The target was an SseB protein N-terminal domain-containing protein from Actinomycetes, possibly a single domain of it.

Target sequence: MSSPDSGRPLPHSLDAPADDGLPDPGLEQAIGEWATASGDTSGHQRAVIEAFRIARLYVPAVSPERDRIGMVALRREDGMTAIALFTSIDRLTAWKPEARPLPHLGSVVAAMAKEDGHTMCVIDIDGPITATLPIEAILAD

Starting minibinder sequence: PVRFRFDFDEATAGASEREIKREIRRQFRELRRSGRRPRTVEAIIDGRLARDPRALELFFRLFFFLLELLQ

The predicted pose of the binder on its target:
Amino acid sequence: MSSPDSGRPLPHSLDAPADDGLPDPGLEQAIGEWATASGDTSGHQRAVIEAFRIARLYVPAVSPERDRIGMVALRREDGMTAIALFTSIDRLTAWKPEARPLPHLGSVVAAMAKEDGHTMCVIDIDGPITATLPIEAILAD
Amino acid sequence: PVRFRFDFDEATAGASEREIKREIRRQFRELRRSGRRPRTVEAIIDGRLARDPRALELFFRLFFFLLELLQ
Repeated sequence: MSSPDSGRPLPHSLDAPADDGLPDPGLEQAIGEWATASGDTSGHQRAVIEAFRIARLYVPAVSPERDRIGMVALRREDGMTAIALFTSIDRLTAWKPEARPLPHLGSVVAAMAKEDGHTMCVIDIDGPITATLPIEAILAD
Repeated sequence: PVRFRFDFDEATAGASEREIKREIRRQFRELRRSGRRPRTVEAIIDGRLARDPRALELFFRLFFFLLELLQ
């Protein structure tokens, strides 16, 4: 009898055929609803964070055969840094055409970014909707 | 794990790309000789410079150059 543990692969080890390069539908919808919301948007932000944790994001420059080689961050004038993430290959390459996108699970990439001292994620720079999320909120339960 | 941190600021944007790469190669050789070969790169760009297409292009050329040095 086989084990019930299916042995979930690490995000960086996912093969390209399982990944279509398109935005995660749940995250895409949540970001869109947040961007058009008015009034109290705390529920919209929470929905984006929940979707982000389980979504696949792209980082700008790694080979598919490596765990994590490099991360890009933007520094604000007050010293705060945000890790740059993309929901799709097209959005990443529109920002940087020579990039080699690597898929990462959102919760995993947020944990790595916190270890590097970043406090924010910026999603889809120069894309149709640019979103920012606090890393502490992503890692909270 | 040893991380190589690369800060791209106004001074970097105004410097020669060739001279920056030469200095980076020197630093990597020193780290390898000391047994502290980097495994990852963290590249940080000032937000104002990220909005400048020329600076951003230079930043990414240097970032990919750093990734090649990890290979």

All structures and binding changes described here were predicted by computation, not observed experimentally.

## Mutant 1: D46P

Binder D46, in strand 2, formed a salt bridge with target R75 and was changed to proline. The edit was predicted to reduce affinity, and the starting sequence remained the working design. The mutant could not be placed reliably on the target. Proline lacks both a charge and a backbone NH, and may have distorted the strand that paired with the target.

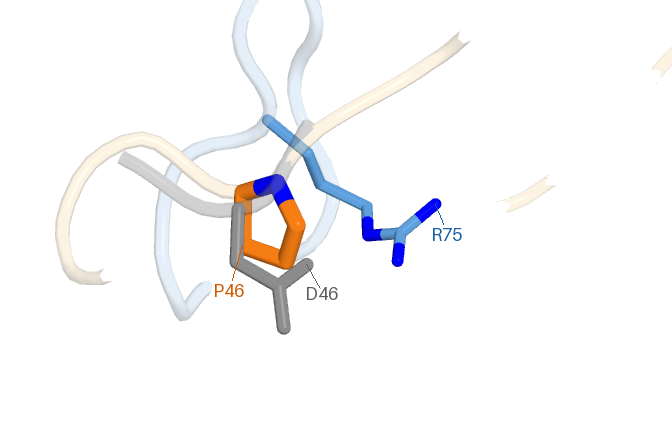
D46P near target R75, overlaid on the earlier design's pose, with the old side chain gray, the new one orange and target residues blue. In every panel, a dashed line is a polar contact in that particular model; some don't hold up in repeat predictions, and the text doesn't count them.

## Mutant 2: F8G and F60L

Binder F8, in strand 1, grazed target R75, while F60, in helix 4, packed against target V72, W95 and K96. There was reason to expect weaker binding from the pair, which was discarded. The binding geometry was uncertain. Losing either ring could have loosened the fold or the interface.

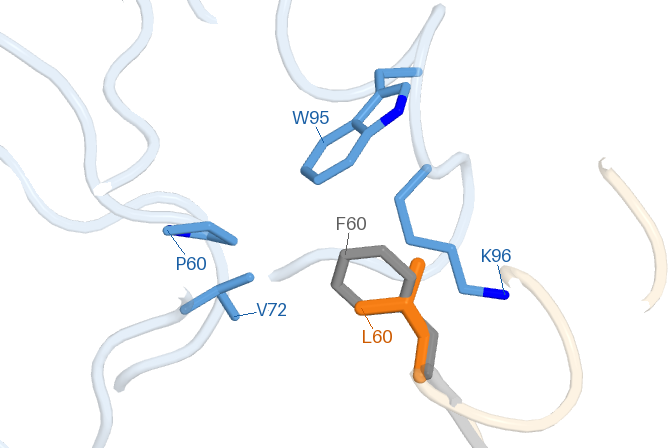
F60L with target P60, V72, W95 and K96, overlaid on the earlier design's pose.

## Mutant 3: F63L

Binder F63, in helix 4, lay against target A61, G70, M71 and V72. With leucine there, predicted binding was stronger, and this mutant became the working design. L63 contacted target V62 and G70. Binder A50 gained a backbone hydrogen bond to target W95, and binder R51 a salt bridge with target D126, although some packing elsewhere was lost. The smaller hydrophobic side chain may have let the helices settle better against the target.

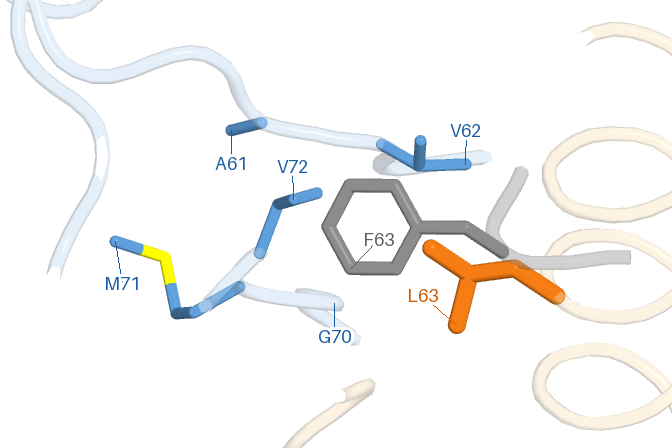
F63L with target A61, V62, G70, M71 and V72.

## Mutant 4: G47W

Binder G47, in helix 3, made a backbone hydrogen bond with target R75. Against the working design, G47W won on predicted binding, and it was carried forward. W47 preserved that bond and packed against target R75, R76 and V122. Its broad ring probably covered valine and the nonpolar stems of the arginines, surface that glycine could not reach.

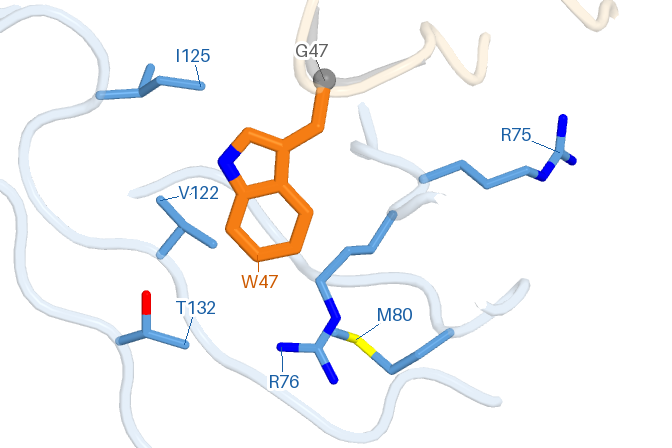
G47W with target R75, R76, M80, V122, I125 and T132.

## Mutant 5: E42D and D46E

Both edits lay in binder strand 2. E42 hydrogen-bonded to target H118 and sat near the like-charged target D116, while D46 now only brushed target R75. The pair was predicted to leave the binder holding the target far less tightly, and was dropped. The binder shifted, D42 and E46 made only marginal contact, and W47 lost its packing. Because charge was conserved, side-chain length or backbone preference presumably mattered, at one position or both.

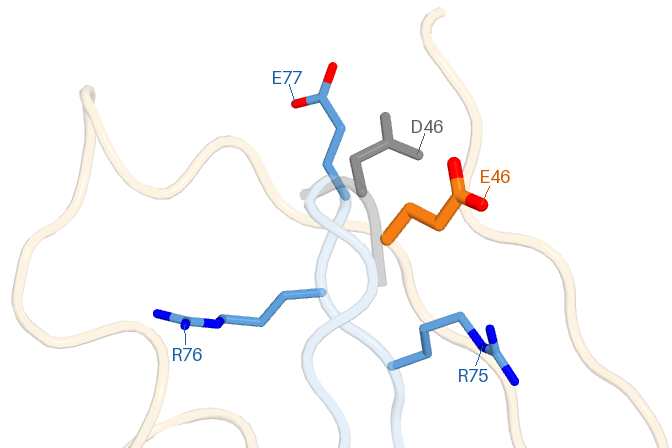
D46E with target R75, R76 and E77, with the old binder overlaid on the new pose.

## Mutant 6: D7E and T40Y

Binder D7, in strand 1, formed a salt bridge with target R75, and T40, in strand 2, scarcely reached target I69. Together the edits were predicted to enhance affinity greatly, and both entered the working design. The longer E7 kept the salt bridge and also packed against R75. Y40 lay against target R68 and G70 and hydrogen-bonded to target D116. Beside it, binder V41 now made backbone hydrogen bonds with target R68 and G70 and packed against I69. Better anchoring of this end of the strand plausibly contributed, but neither edit was tested alone.

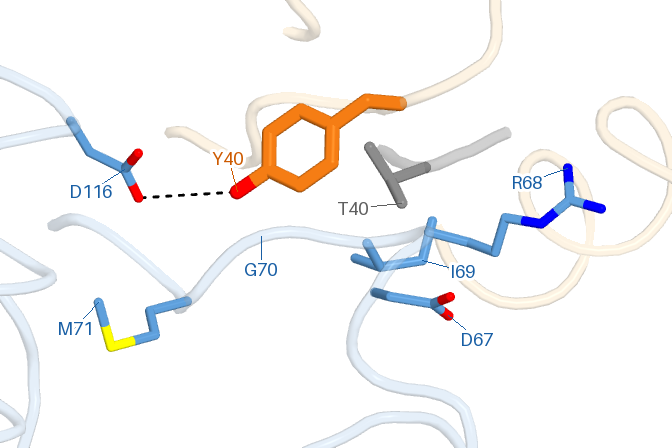
T40Y with target D67, R68, I69, G70, M71 and D116.

## Mutant 7: E57D and F64Y

In binder helix 4, E57 made glancing contact with target K96, and F64 packed against target V62. The pair was expected to weaken binding and was not retained. D57 formed a salt bridge with K96, and Y64 still rested on V62, so the contacts did not explain the loss.

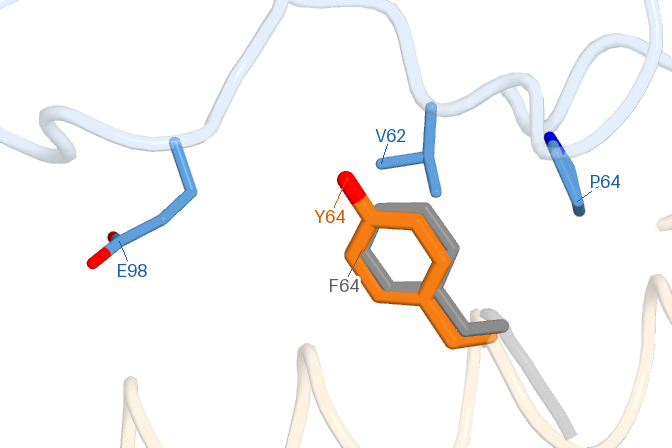
F64Y with target V62, P64 and E98.

## Mutant 8: E57D

Binder E57, which just reached target K96, was shortened to aspartate on its own. Predicted binding was on par with that of the working design, which was left unchanged. The salt bridge with K96 formed again but apparently added little, as is common for exposed ion pairs. This pointed to F64Y as the liability in mutant 7, perhaps because its hydroxyl was poorly accommodated.

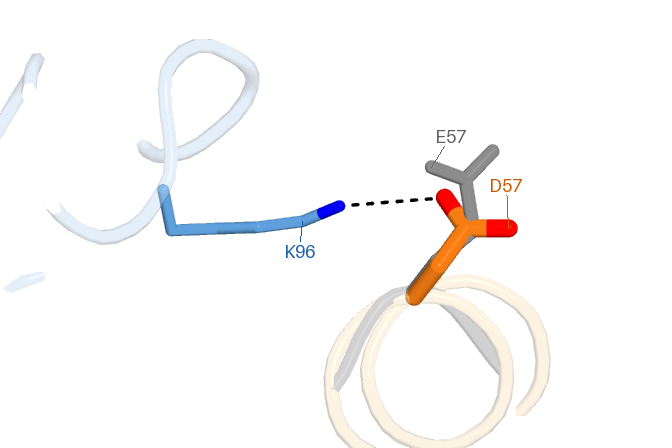
E57D with target K96.

## Mutant 9: D46P

Proline was again placed at binder position 46, where aspartate in the current working design formed a salt bridge with target R75. The mutant lost by a wide margin on modelled binding and was set aside. P46 hardly contacted R75, binder E7 and Y40 lost packing, and binder V41 lost its bond to target R68. These distant losses suggested that proline disturbed the whole strand as well as removing a charge.

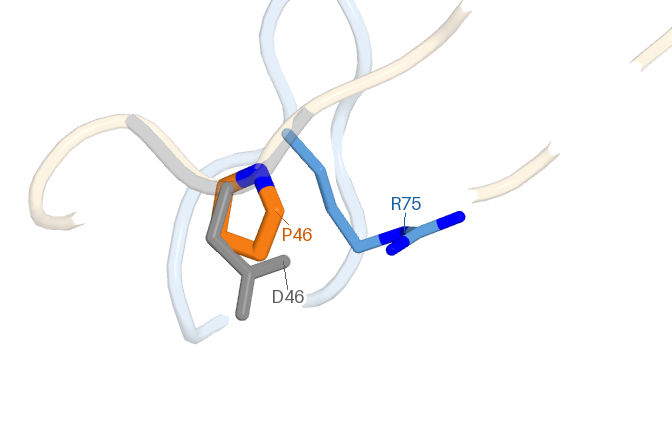
D46P with target R75.

## Mutant 10: R3L and Y40S

Binder R3, in strand 1, formed a salt bridge with target D116. Binder Y40 hydrogen-bonded to the same aspartate and packed against target R68 and G70. The mutant was predicted to bind less tightly and was not kept. Neither L3 nor S40 held a persistent contact, and binder V41 lost its interactions with target residues 68–70. Leucine cannot pair with an acid and serine was probably too short, so either edit could have been responsible.

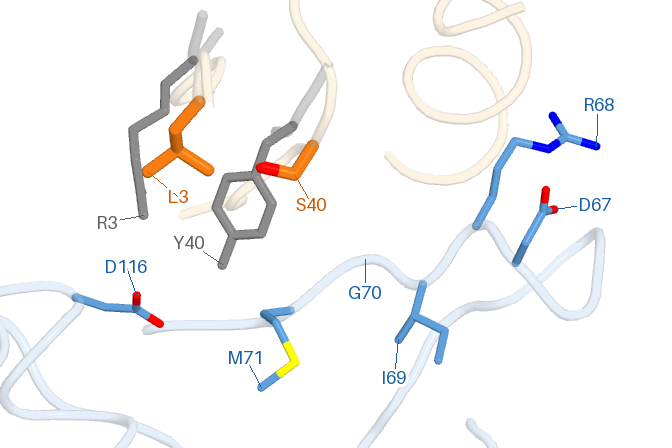
Y40S and R3L with target D67, R68, I69, G70, M71 and D116.

## Mutant 11: A43I and F65E

Binder A43, in strand 2, made a backbone hydrogen bond with target A73, whereas F65, in helix 4, had no lasting target contact. The pair was predicted to reduce affinity sharply and was discarded. I43 bonded through its backbone to target M71 and A73, and E65 stayed clear of the target. Binder V41 reverted to pairing with target I69 and M71, and Y40 lost its packing. Crowding by isoleucine or destabilization of the fold by glutamate could have been the cause.

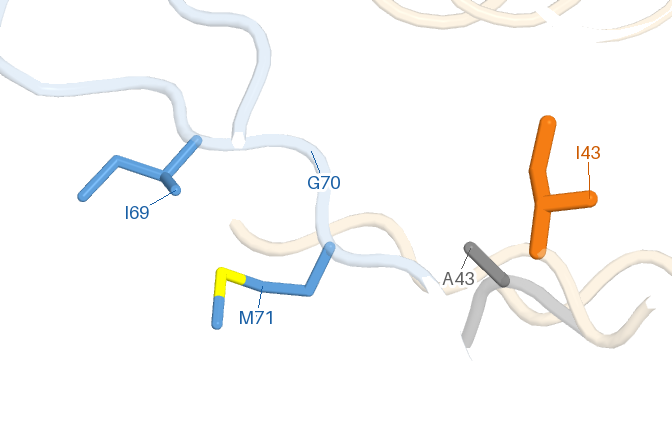
A43I with target I69, G70 and M71.

## Mutant 12: Y40W

Binder Y40, which packed against target R68 and G70 and hydrogen-bonded to D116, was enlarged to tryptophan. Weaker binding was expected, and tyrosine was retained. W40 rested on target M71 instead, without the bond to D116, and binder V41 returned to its earlier pairing. The site seemed to favor tyrosine's shape and hydroxyl over aromatic bulk alone.

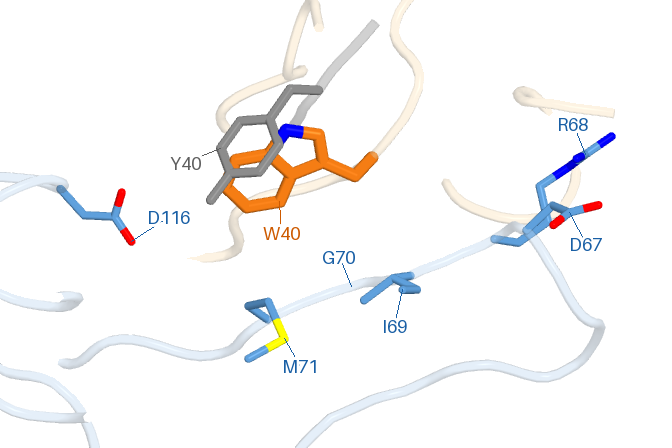
Y40W with target D67, R68, I69, G70, M71 and D116.

## Mutant 13: A43I

Binder A43, backbone-bonded to target A73, was replaced without a second edit. Computed binding was far weaker than that of the working design, which stood. I43 again bonded to target M71 and A73, while binder Y40 lost its packing and V41 switched partners. This edit was therefore enough to account for mutant 11. A β-branched side chain probably did not fit where alanine had, despite the added backbone bond.

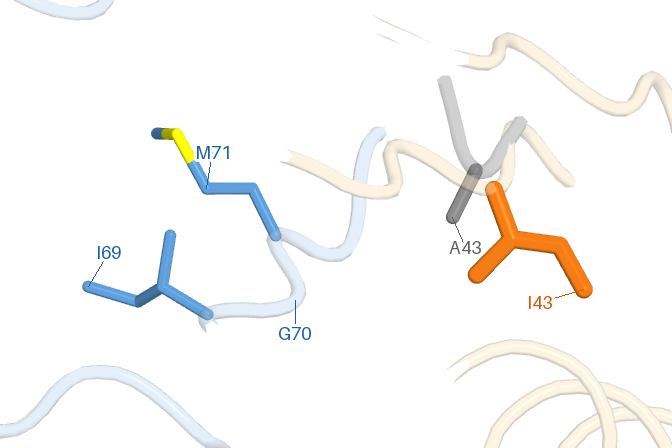
A43I with target I69, G70 and M71.

## Mutant 14: V41W

Binder V41, in strand 2, packed against target I69 and made backbone hydrogen bonds with R68 and G70. V41W lost heavily on predicted binding and was not adopted. Of those contacts, W41 kept only the bond to G70. The large ring presumably could not nest against I69 while holding the backbones close.

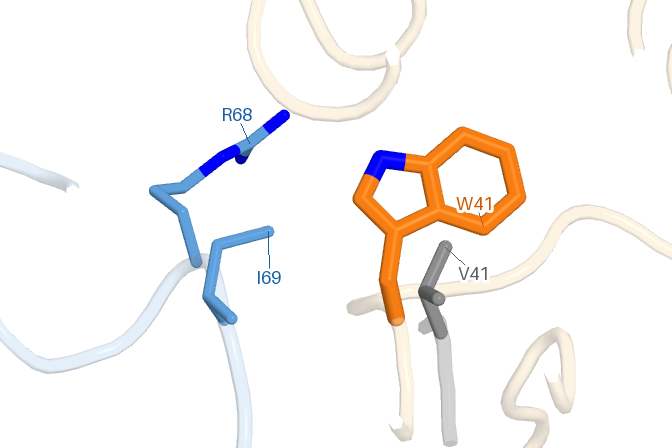
V41W with target R68 and I69.

## Mutant 15: D46P and L66M

Binder D46 formed a salt bridge with target R75, and L66, in helix 4, lightly touched target I69. The pair was expected to loosen binding, and neither edit was carried forward. P46 only grazed R75, M66 made no sustained contact, and binder E7 and Y40 lost packing. The predicted loss was smaller than with D46P alone, although the contacts did not show how methionine might compensate.

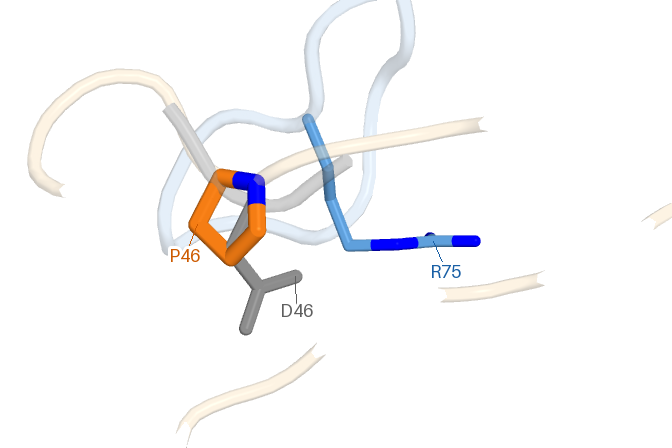
D46P with target R75.

## Mutant 16: R3Q

Binder R3, the salt-bridge partner of target D116, was changed to glutamine. The edit was predicted to reduce affinity, so arginine stayed. Q3 found no stable partner, and binder E7 no longer packed against target R75. As with leucine in mutant 10, a shorter, neutral side chain apparently could not engage the aspartate.

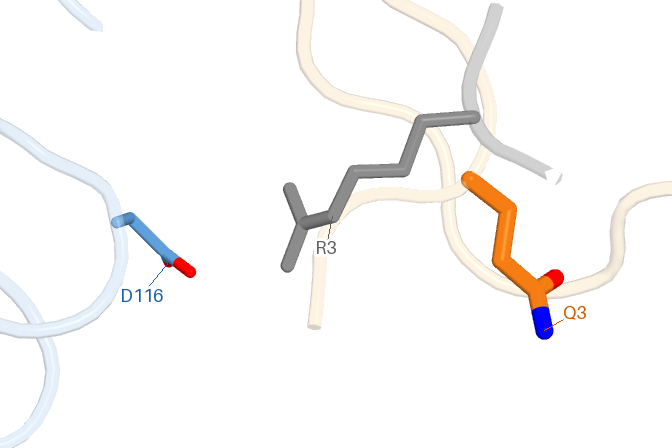
R3Q with target D116.

## Mutant 17: A50W

Binder A50, in helix 3, made a backbone hydrogen bond to target W95. There was reason to expect much weaker binding from A50W, and it was dropped. W50 packed against target L74 and I125, but the bond to W95 disappeared, as did packing of binder W47 on target V122 and binder R51 on I125. The ring probably displaced its neighbors from surface they already covered.

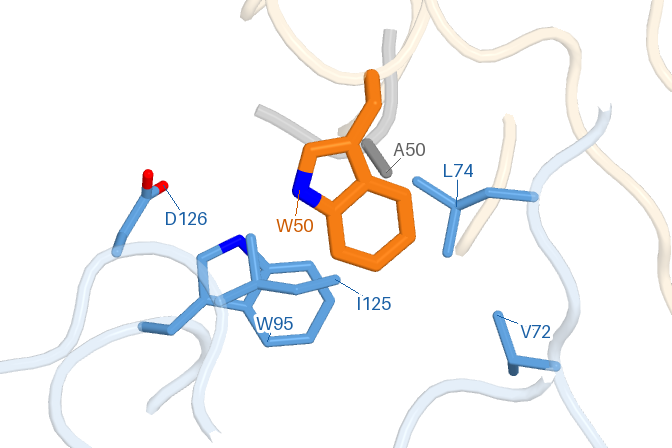
A50W with target V72, L74, W95, I125 and D126.

## Final design and target preferences

The best design was mutant 6, which carried D7E, T40Y, G47W and F63L. Its modelled interface was confident, and it was predicted to bind far more strongly than the starting design.

Final sequence: PVRFRFEFDEATAGASEREIKREIRRQFRELRRSGRRPRYVEAIIDWRLARDPRALELFFRLLFFLLELLQ

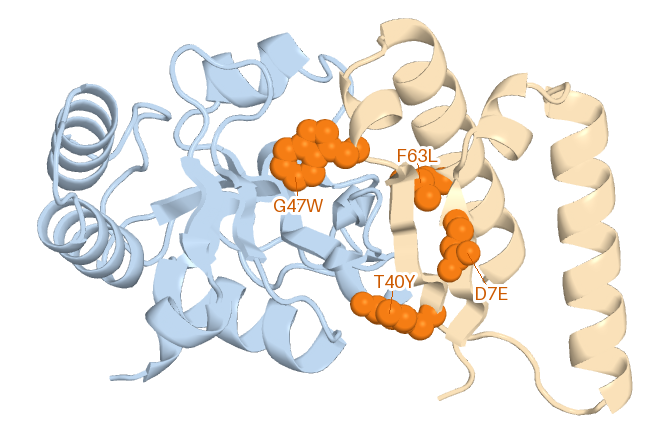
The final complex, with the target pale blue, the binder pale orange and side chains that differ from the start shown as orange spheres.

The predictions favored a binder whose backbone paired with target R68, G70, A73 and R75 through positions 41, 43, 45 and 47. Along this stretch they preferred tyrosine at 40, compact valine at 41, alanine at 43 and tryptophan at 47, which finally covered target L74, V122 and I125. Complementary charges flanked the pairing: binder R3 met target D116, E7 and D46 met R75, and R51 met D126. Binder helix 4 supplied hydrophobic packing around target V62, I69, V72 and W95, with leucine preferred at 63 and phenylalanine retained at 59, 60 and 64.

The predictions disfavored proline at binder position 46, added bulk at 41, 43 or 50, tryptophan at 40, loss of the charge at 3, the combined acid swap at 42 and 46 and, by inference, tyrosine at 64. Additional contacts were not enough to improve predicted binding, particularly when they came at the expense of existing strand pairing or neighboring packing.